# Substitutions in a minibinder against a Hymenobacter DUF3822 protein

A helical phenylalanine stood out on the target, a DUF3822 family protein from Hymenobacter: side chains from across the strands of a 77-residue minibinder gathered around its ring. All structures and binding effects described here came from computation, not measurement.

Target sequence: MSAVQVAQMKFENELLYVVELRVLGENEHGYLLQVDVQHSTQQATDLFSRVLADVNQVSSSLVLQADAHGRLVEVKNQAEIQRKWQAASPAIRARYASEPAVQPFLDTFEQQLALPGSMEVNLRTKGVHSALLAGLYGQAYATEPVVSHHVIPGFFNELDLPLLLATQAEEAADDAAIVLISRTGSLDTAAFSNQDFRRLIRGIVDDYTFDVALEIDCQAHFALHRHTGALLRSRQHLRAEVPGVYHNSITHEIFPHPSA

Starting binder: MLKATIFEKDKETGEEKEITLYLLETPVGDFAFVRIKTKGKTENYSVDIEDAADVLKKMSRPAGRFFVNALYSSRRR

Predicted starting complex, target first:
Amino acid sequence: MSAVQVAQMKFENELLYVVELRVLGENEHGYLLQVDVQHSTQQATDLFSRVLADVNQVSSSLVLQADAHGRLVEVKNQAEIQRKWQAASPAIRARYASEPAVQPFLDTFEQQLALPGSMEVNLRTKGVHSALLAGLYGQAYATEPVVSHHVIPGFFNELDLPLLLATQAEEAADDAAIVLISRTGSLDTAAFSNQDFRRLIRGIVDDYTFDVALEIDCQAHFALHRHTGALLRSRQHLRAEVPGVYHNSITHEIFPHPSA
Amino acid sequence: MLKATIFEKDKETGEEKEITLYLLETPVGDFAFVRIKTKGKTENYSVDIEDAADVLKKMSRPAGRFFVNALYSSRRR
């Protein structure tokens, strides 16, 4: 008989990206944007960090259509991204020829990149791009909160995470040209299937009497330039936790890049 | 990329395993890999629905539950 001692597992990574966001223009659908990832800090000491860097290079420059609220609608340069991948993939596959675990990933990545709409679905809800395009525009903010619905698809694999977001203006800190906005999220209990979630968690722990309690912490703060609308700073945090079973915590911070 | 590591030690045999989950965040979705290190050996696995059971057999039940939990995170798109 074996006994195993397991340390607590956490997802704790810190990545720094230098991103240039440019408004290319406005059209009948909203805003046309260019988002360039200039640099990233990453630990390039292991295999999968290098693999990730290689596949993400093809999407380092994106031309995006956003709606009037500043939410992502479409990736306008997907054909260019596919051409970049086609040009780069033989060298990338050769680089990892001795790594059989990598090849199926490259195959699947290539297939997904070729599917229309795949980038939009992912970038709309995850990562740096979703943090940059947080849907803050096209509405007035006051001290009275504005409530909206937001669904994170597939947050628990087959189950979505439905949130109620309360967004409101804050008192400006130091500069009258700066608009401060805060957002607090909570579980939308009318849209969330507690029964399905409890069944999922109890199946994972193999204990049909397990007391399932989902904890959500969702908070964001934004600083916008009043006249240009530029996002100057933000901190966006989401934590979902079932004590002893599940922990998912993501924080995105956006701030001006210091001069080199 | 998100990275999580679990250390296991079998109390009867003393065997130590370092199990690392890698979540690769790409423009078309998240992908998961598992690295299992024992003394003198390193194995890497791509994790998908068909392979998950085989990978789970290589870890303790508590560690497997944490990896299923992390795999949920990797498949939300």
């Amino acid at each position: 008989m074996s006994a195993v001692q397991v340390a607590q597992m956490k997802f704790e990574n810190e990545l720094l990206y230098v991103v240039e966001l440019r408004v290319l223009g406005e059209n009948e659908h909203g805003y046309l944007l260019q988002v360039d990832v200039q640099h990233s800090t990453q630990q390039a000491t292991d295999l999968f960090s290098r693999v990730l860097a290689d596949v993400n290079q093809v999407s380092s420059s994106l031309v995006l259509q956003a709606d009037a609220h500043g939410r992502l609608v479409e990736v306008k340069n997907q054909a260019e991204i596919q051409r970049k991948w086609q040009a780069a993939s033989p060298a990338i596959r050769a680089r990892y020829a001795s790594e059989p675990a990598v090849q199926p990933f490259l195959d699947t990545f290539e297939q997904q990149l070729a599917l229309p709409g795949s980038m939009e679905v992912n970038l709309r809800t995850k990562g740096v791009h979703s943090a940059l395009l947080a849907g803050l525009y096209g509405q007035a903010y006051a001290t009275e909160p504005v409530v909206s619905h937001h669904v994170i698809p597939g947050f628990f694999n087959e189950l979505d995470l439905p949130l109620l977001l309360a967004t409101q203006a804050e008192e400006a800190a130091d500069d009258a040209a700066i608009v401060l906005i805060s957002r607090t999220g909570s579980l939308d209990t009318a849209a969330f299937s507690n029964q399905d979630f409890r069944r999922l968690i109890r199946g994972i722990v193999d204990d049909y009497t397990f007391d399932v309690a989902l904890e959500i912490d969702c908070q964001a703060h934004f600083a916008l330039h009043r006249h240009t609308g530029a996002l100057l700073r933000s901190r966006q945090h989401l934590r979902a936790e079932v004590p002893g079973v599940y922990h998912n915590s993501i924080t995105h911070e956006i701030f001006p890049h210091p001069s080199a | 990329m998100l990275k999580a590591t679990i250390f296991e030690k079998d109390k009867e045999t003393g065997e130590e395993k370092e199990i690392t989950l890698y979540l690769l965040e790409t423009p078309v979705g998240d992908f998961a890999f598992v690295r299992i290190k024992t003394k003198g050996k390193t194995e890497n696995y791509s994790v998908d629905i068909e392979d998950a059971a085989d990978v789970l057999k290589k870890m303790s039940r508590p560690a497997g539950r944490f990896f299923v939990n992390a795999l949920y995170s990797s498949r939300r798109r």

That ring, target Phe48, met binder Met1, Tyr22, Phe33 and Asn44. Each step altered the working design, meaning the best binder so far, and was judged against it.

1. With Met1→Phe/Lys9→Ile, the binder was predicted to hold the target far less firmly. Met1, on the first strand, had rested against target Phe48, Ser49 and Leu52, whereas Lys9 had no steady partner. The variant could not be placed reliably, so contacts could not explain the loss.

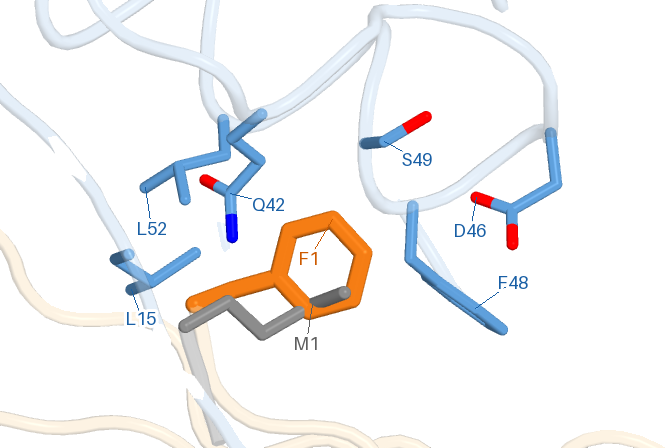
Met1→Phe near target Phe48, Ser49 and Leu52, with the old side chain gray, the new one orange and target residues blue. These views use one predicted model apiece and draw its polar contacts as dashes; the text goes by what most predictions agree on, which may be fewer bonds.

2. Ile6→Leu/Tyr72→Met left predicted affinity about the same. Leu6 only grazed target Val6, against which isoleucine had packed. On the third helix, Met72 exchanged target Asn157 and Leu200 for Phe156, Ile204 and Tyr246, so hydrophobic gains and losses may have balanced. Neither substitution was kept.

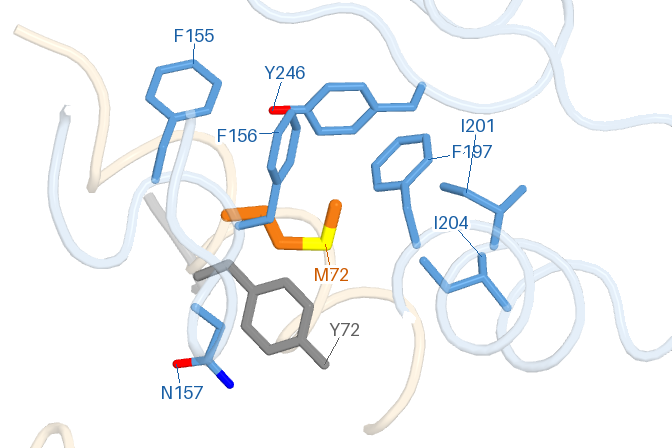
Tyr72→Met near target Phe156, Asn157, Ile204 and Tyr246.

3. The prediction for Arg35→Tyr/Tyr45→Trp was, in a word, worse. Tyr35 lay against target Phe48, which arginine had only brushed, but Trp45 found no steady partner. The pose shifted and binder Asn44 lost that same ring, suggesting that the added bulk displaced existing packing.

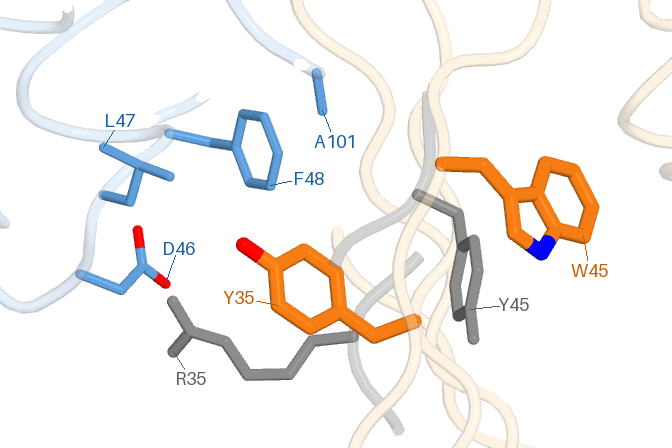
Arg35→Tyr/Tyr45→Trp near target Asp46, Phe48 and Ala101.

4. Calculations indicated that Met1→Ser/Asn69→Tyr disfavored complex formation. Ser1 traded methionine's packing for a hydrogen bond to target Ser49. In a loop, Tyr69 met target His247 but gave up asparagine's hydrogen bond to the backbone of target Val245. The binder took a different pose, and either loss could have mattered.

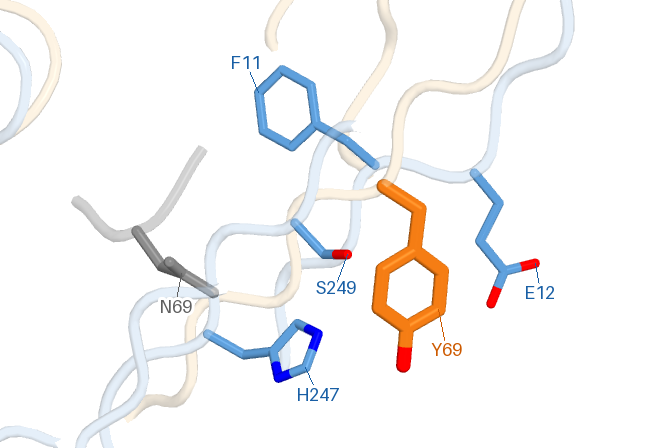
Asn69→Tyr near target Phe11 and His247, with the old binder overlaid on the new pose.

5. Tyr22→Phe/Ser46→Tyr gave what was expected to be a better binder. Phe22 retained target Phe48 and added Asp46. On the fourth strand, serine had scarcely reached target Ala101, while Tyr46 lay against target Pro104 and Phe105. Covering that nonpolar patch plausibly helped, although neither substitution was tested alone. Both entered the working design.

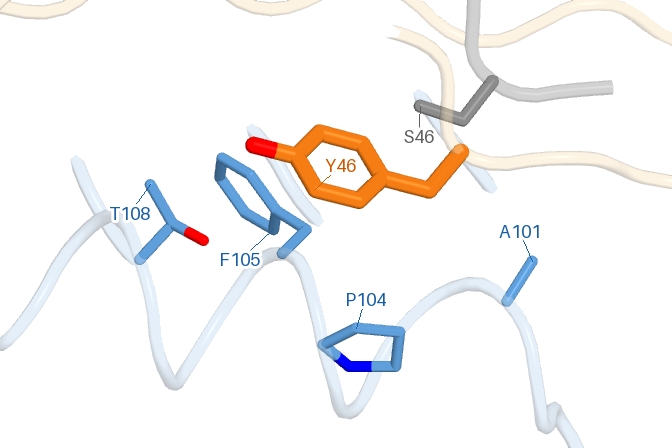
Ser46→Tyr near target Ala101, Pro104 and Phe105.

6. With Lys11→Leu/Glu25→Asp, the modelled binder held the target about as firmly. Leu11 lost contact with target Gln5, and Asp25 lost a backbone hydrogen bond to target Asn56. New packing, including binder Thr26 on target Phe105, may have compensated. The pair was set aside.

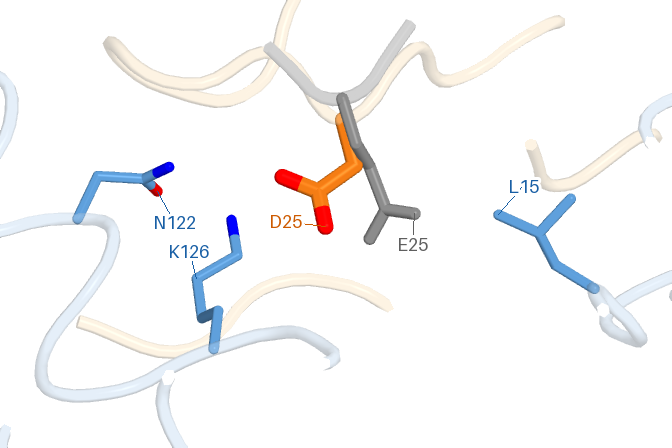
Glu25→Asp near target Leu15, Asn122 and Lys126.

7. Lys3→Met/Phe33→Ser brought a large decline in predicted affinity. Phe33, on the third strand, had bridged target Phe48, Ala101 and Phe105; serine reached only Phe48. Met3 also lost lysine's contact with target Glu12. A small polar side chain probably left the space between the target's rings underfilled.

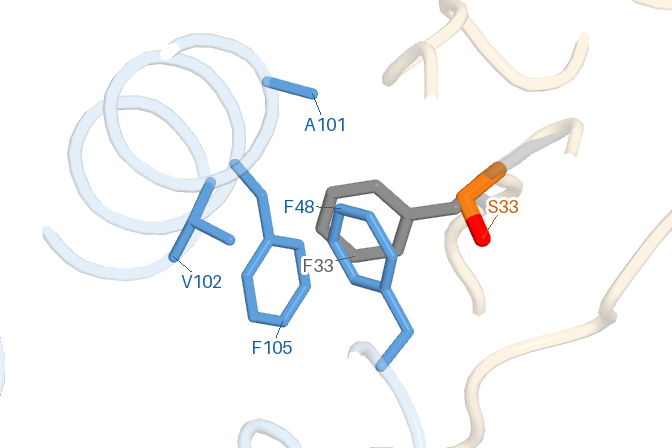
Phe33→Ser near target Phe48, Ala101 and Phe105.

8. For Lys11→Arg/Phe33→Gly, the computed verdict was worse. Arg11 lost target Gln5, and Gly33 hardly reached target Phe48. This again implicated the missing ring, although the contacts did not explain why this pair cost less than the previous one.

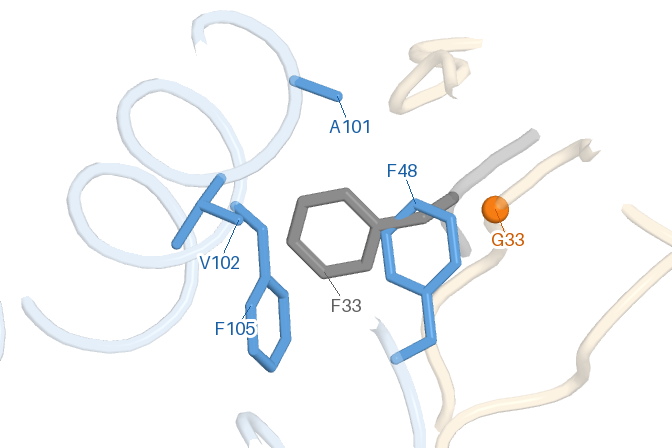
Phe33→Gly near target Phe48, Val102 and Phe105.

9. Tyr46→Ser/Asn69→Ser was calculated to disfavor the complex. Restoring Ser46 removed the packing against target Pro104 and Phe105, while Ser69 gave up only a glancing contact with target Tyr246. This supported, without proving, a role for Tyr46 in step 5.

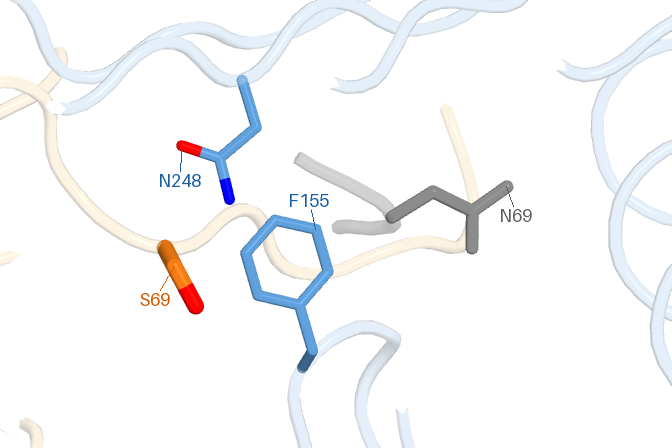
Asn69→Ser near target Phe155 and Asn248, with the old binder overlaid on the new pose.

10. Glu25→Asp/Phe33→Tyr yielded a far worse predicted binder. Asp25 kept the backbone hydrogen bond to target Asn56. Tyr33 kept phenylalanine's partners and added a hydrogen bond to the backbone of target Ala101, so the contacts offered no clear cause. Since Asp25 was tolerated in step 6, the cost may have come from burying a hydroxyl among nonpolar groups.

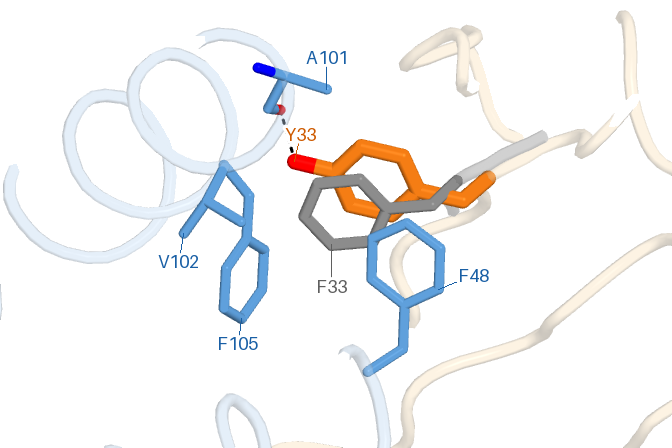
Phe33→Tyr near target Phe48, Ala101 and Phe105.

11. With Asn44→Asp, the binder was expected to hold on about as firmly. This fourth-strand residue still touched target Phe48 but now placed a negative charge near target Glu99. Any repulsion was apparently small, and asparagine was retained.

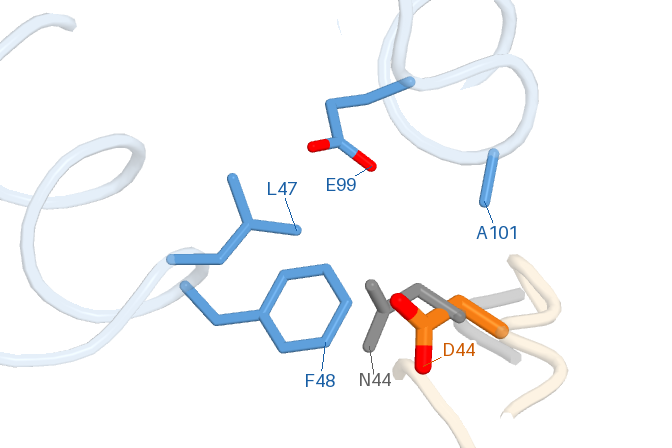
Asn44→Asp near target Phe48 and Glu99.

12. Leu24→Ala/Tyr72→Phe lowered predicted affinity. Neither ring at binder position 72 had a steady partner, and Ala24 still touched target Leu52. However, binder Glu25 and Thr26 lost backbone hydrogen bonds to target Asn56 and Asn122, respectively. Leucine's bulk may have kept the second strand seated.

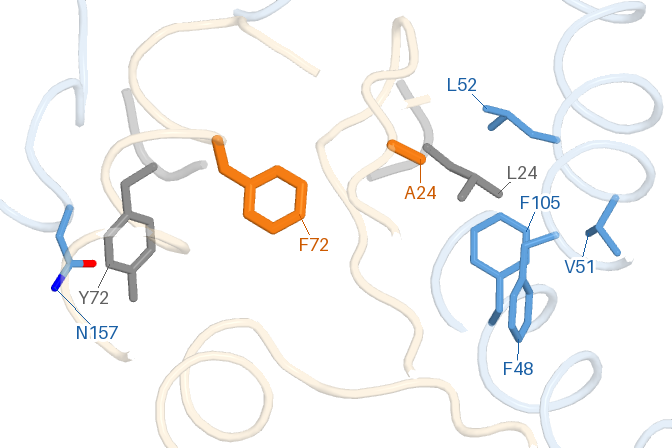
Leu24→Ala/Tyr72→Phe with target Phe48, Leu52, Phe105 and Asn157.

13. The prediction for Arg35→Gln was, in short, neutral. Glutamine gave up a salt bridge to target Asp46 and most of the contact with target Phe48. The ion pair may have contributed little, as is common where water competes, or new packing elsewhere may have offset it. Arginine stayed.

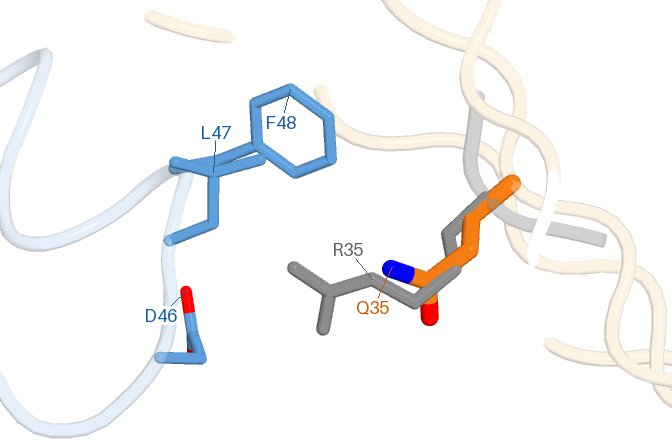
Arg35→Gln near target Asp46, Leu47 and Phe48.

14. Calculations indicated that Phe67→His was roughly neutral toward complex formation. This loop phenylalanine had leaned on target Phe11, whereas histidine only skimmed target Ser2, Ala3 and Lys10. The aromatic contact seemed dispensable, but the substitution was not adopted.

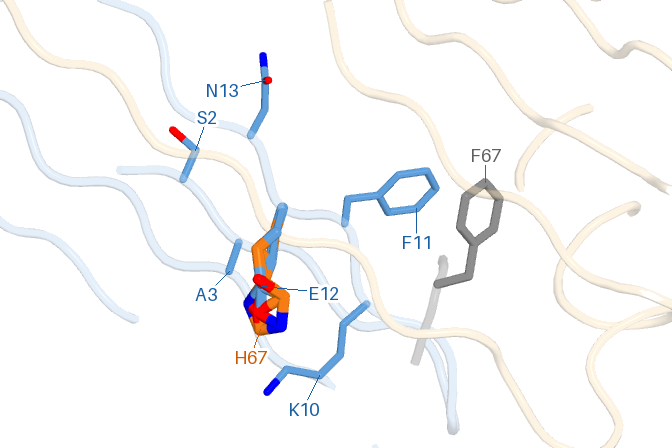
Phe67→His near target Ser2, Ala3, Lys10 and Phe11, with the old binder overlaid on the new pose.

15. Asp10→Asn produced a better predicted binder and joined the working design. Aspartate had lacked a steady partner, and asparagine merely brushed target Ala3 and Val4. Yet the pose shifted: binder Phe7 formed a backbone hydrogen bond with target Gln8, while binder Leu2 and Ile6 gained target Ile250 and Val6. Removing the charge may have helped the first strand pair with the target's N-terminal strand.

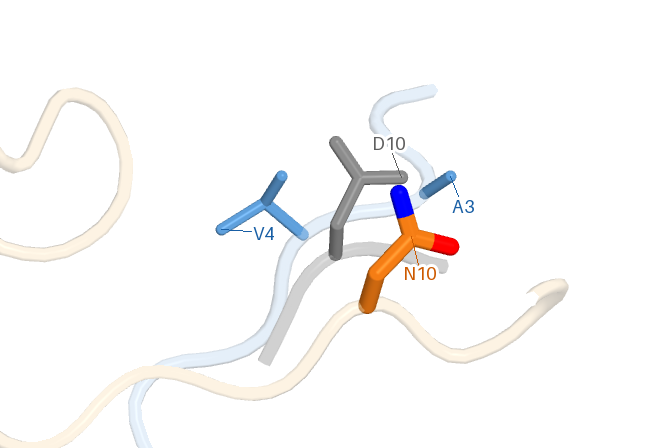
Asp10→Asn near target Ala3 and Val4, with the old binder overlaid on the new pose.

16. With Phe66→Trp, the modelled binder held the target less firmly. Phe66, on the second helix, had nestled among target Met9, Phe156, Leu200, Ile204 and Tyr246. Tryptophan lay against target Val6 instead, suggesting that the indole was too large for that pocket.

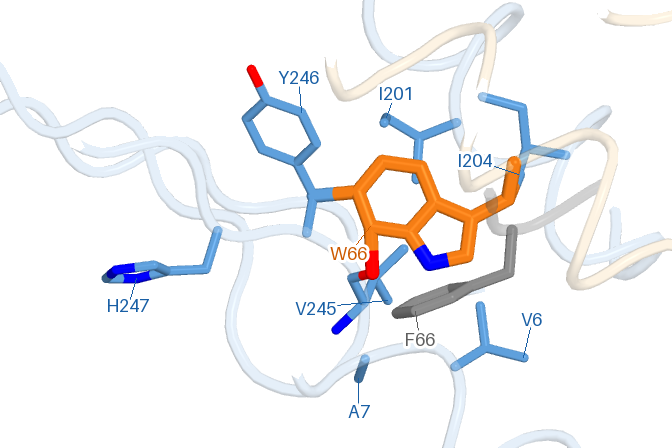
Phe66→Trp near target Val6, Ile204 and Tyr246, with the old binder overlaid on the new pose.

The best design came from step 15. It carried Asp10→Asn/Tyr22→Phe/Ser46→Tyr and was predicted to bind far better than the start, with a confidently modelled interface.

Final binder: MLKATIFEKNKETGEEKEITLFLLETPVGDFAFVRIKTKGKTENYYVDIEDAADVLKKMSRPAGRFFVNALYSSRRR

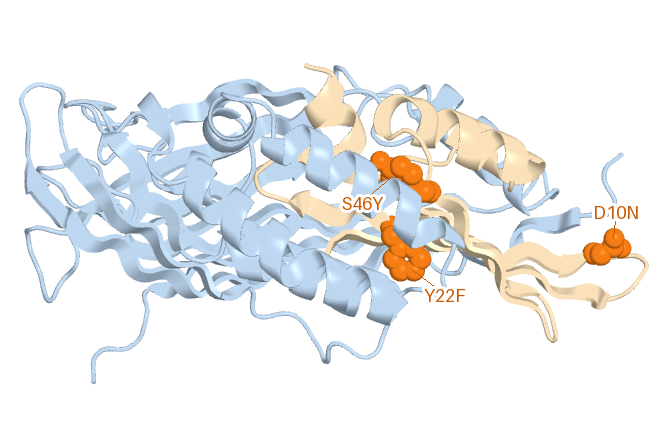
The final complex, with the target pale blue, the binder pale orange and the side chains of Asp10→Asn/Tyr22→Phe/Ser46→Tyr as orange spheres.

Overall, the predictions favored aromatic coverage of target Phe48, Pro104 and Phe105, supplied by binder Phe22, Phe33 and Tyr46, with a bulky aliphatic residue at position 24. They also favored phenylalanine at binder position 66 for the pocket around target Ile204, and neutral asparagine at position 10, which accompanied backbone pairing between the two N-terminal strands. Binder positions 35, 44 and 67 tolerated the polar substitutions tried. The predictions argued against tryptophan at 66 and, from paired substitutions only, against replacing Met1, trimming Leu24 or Tyr46, and either shrinking Phe33 or giving it a hydroxyl.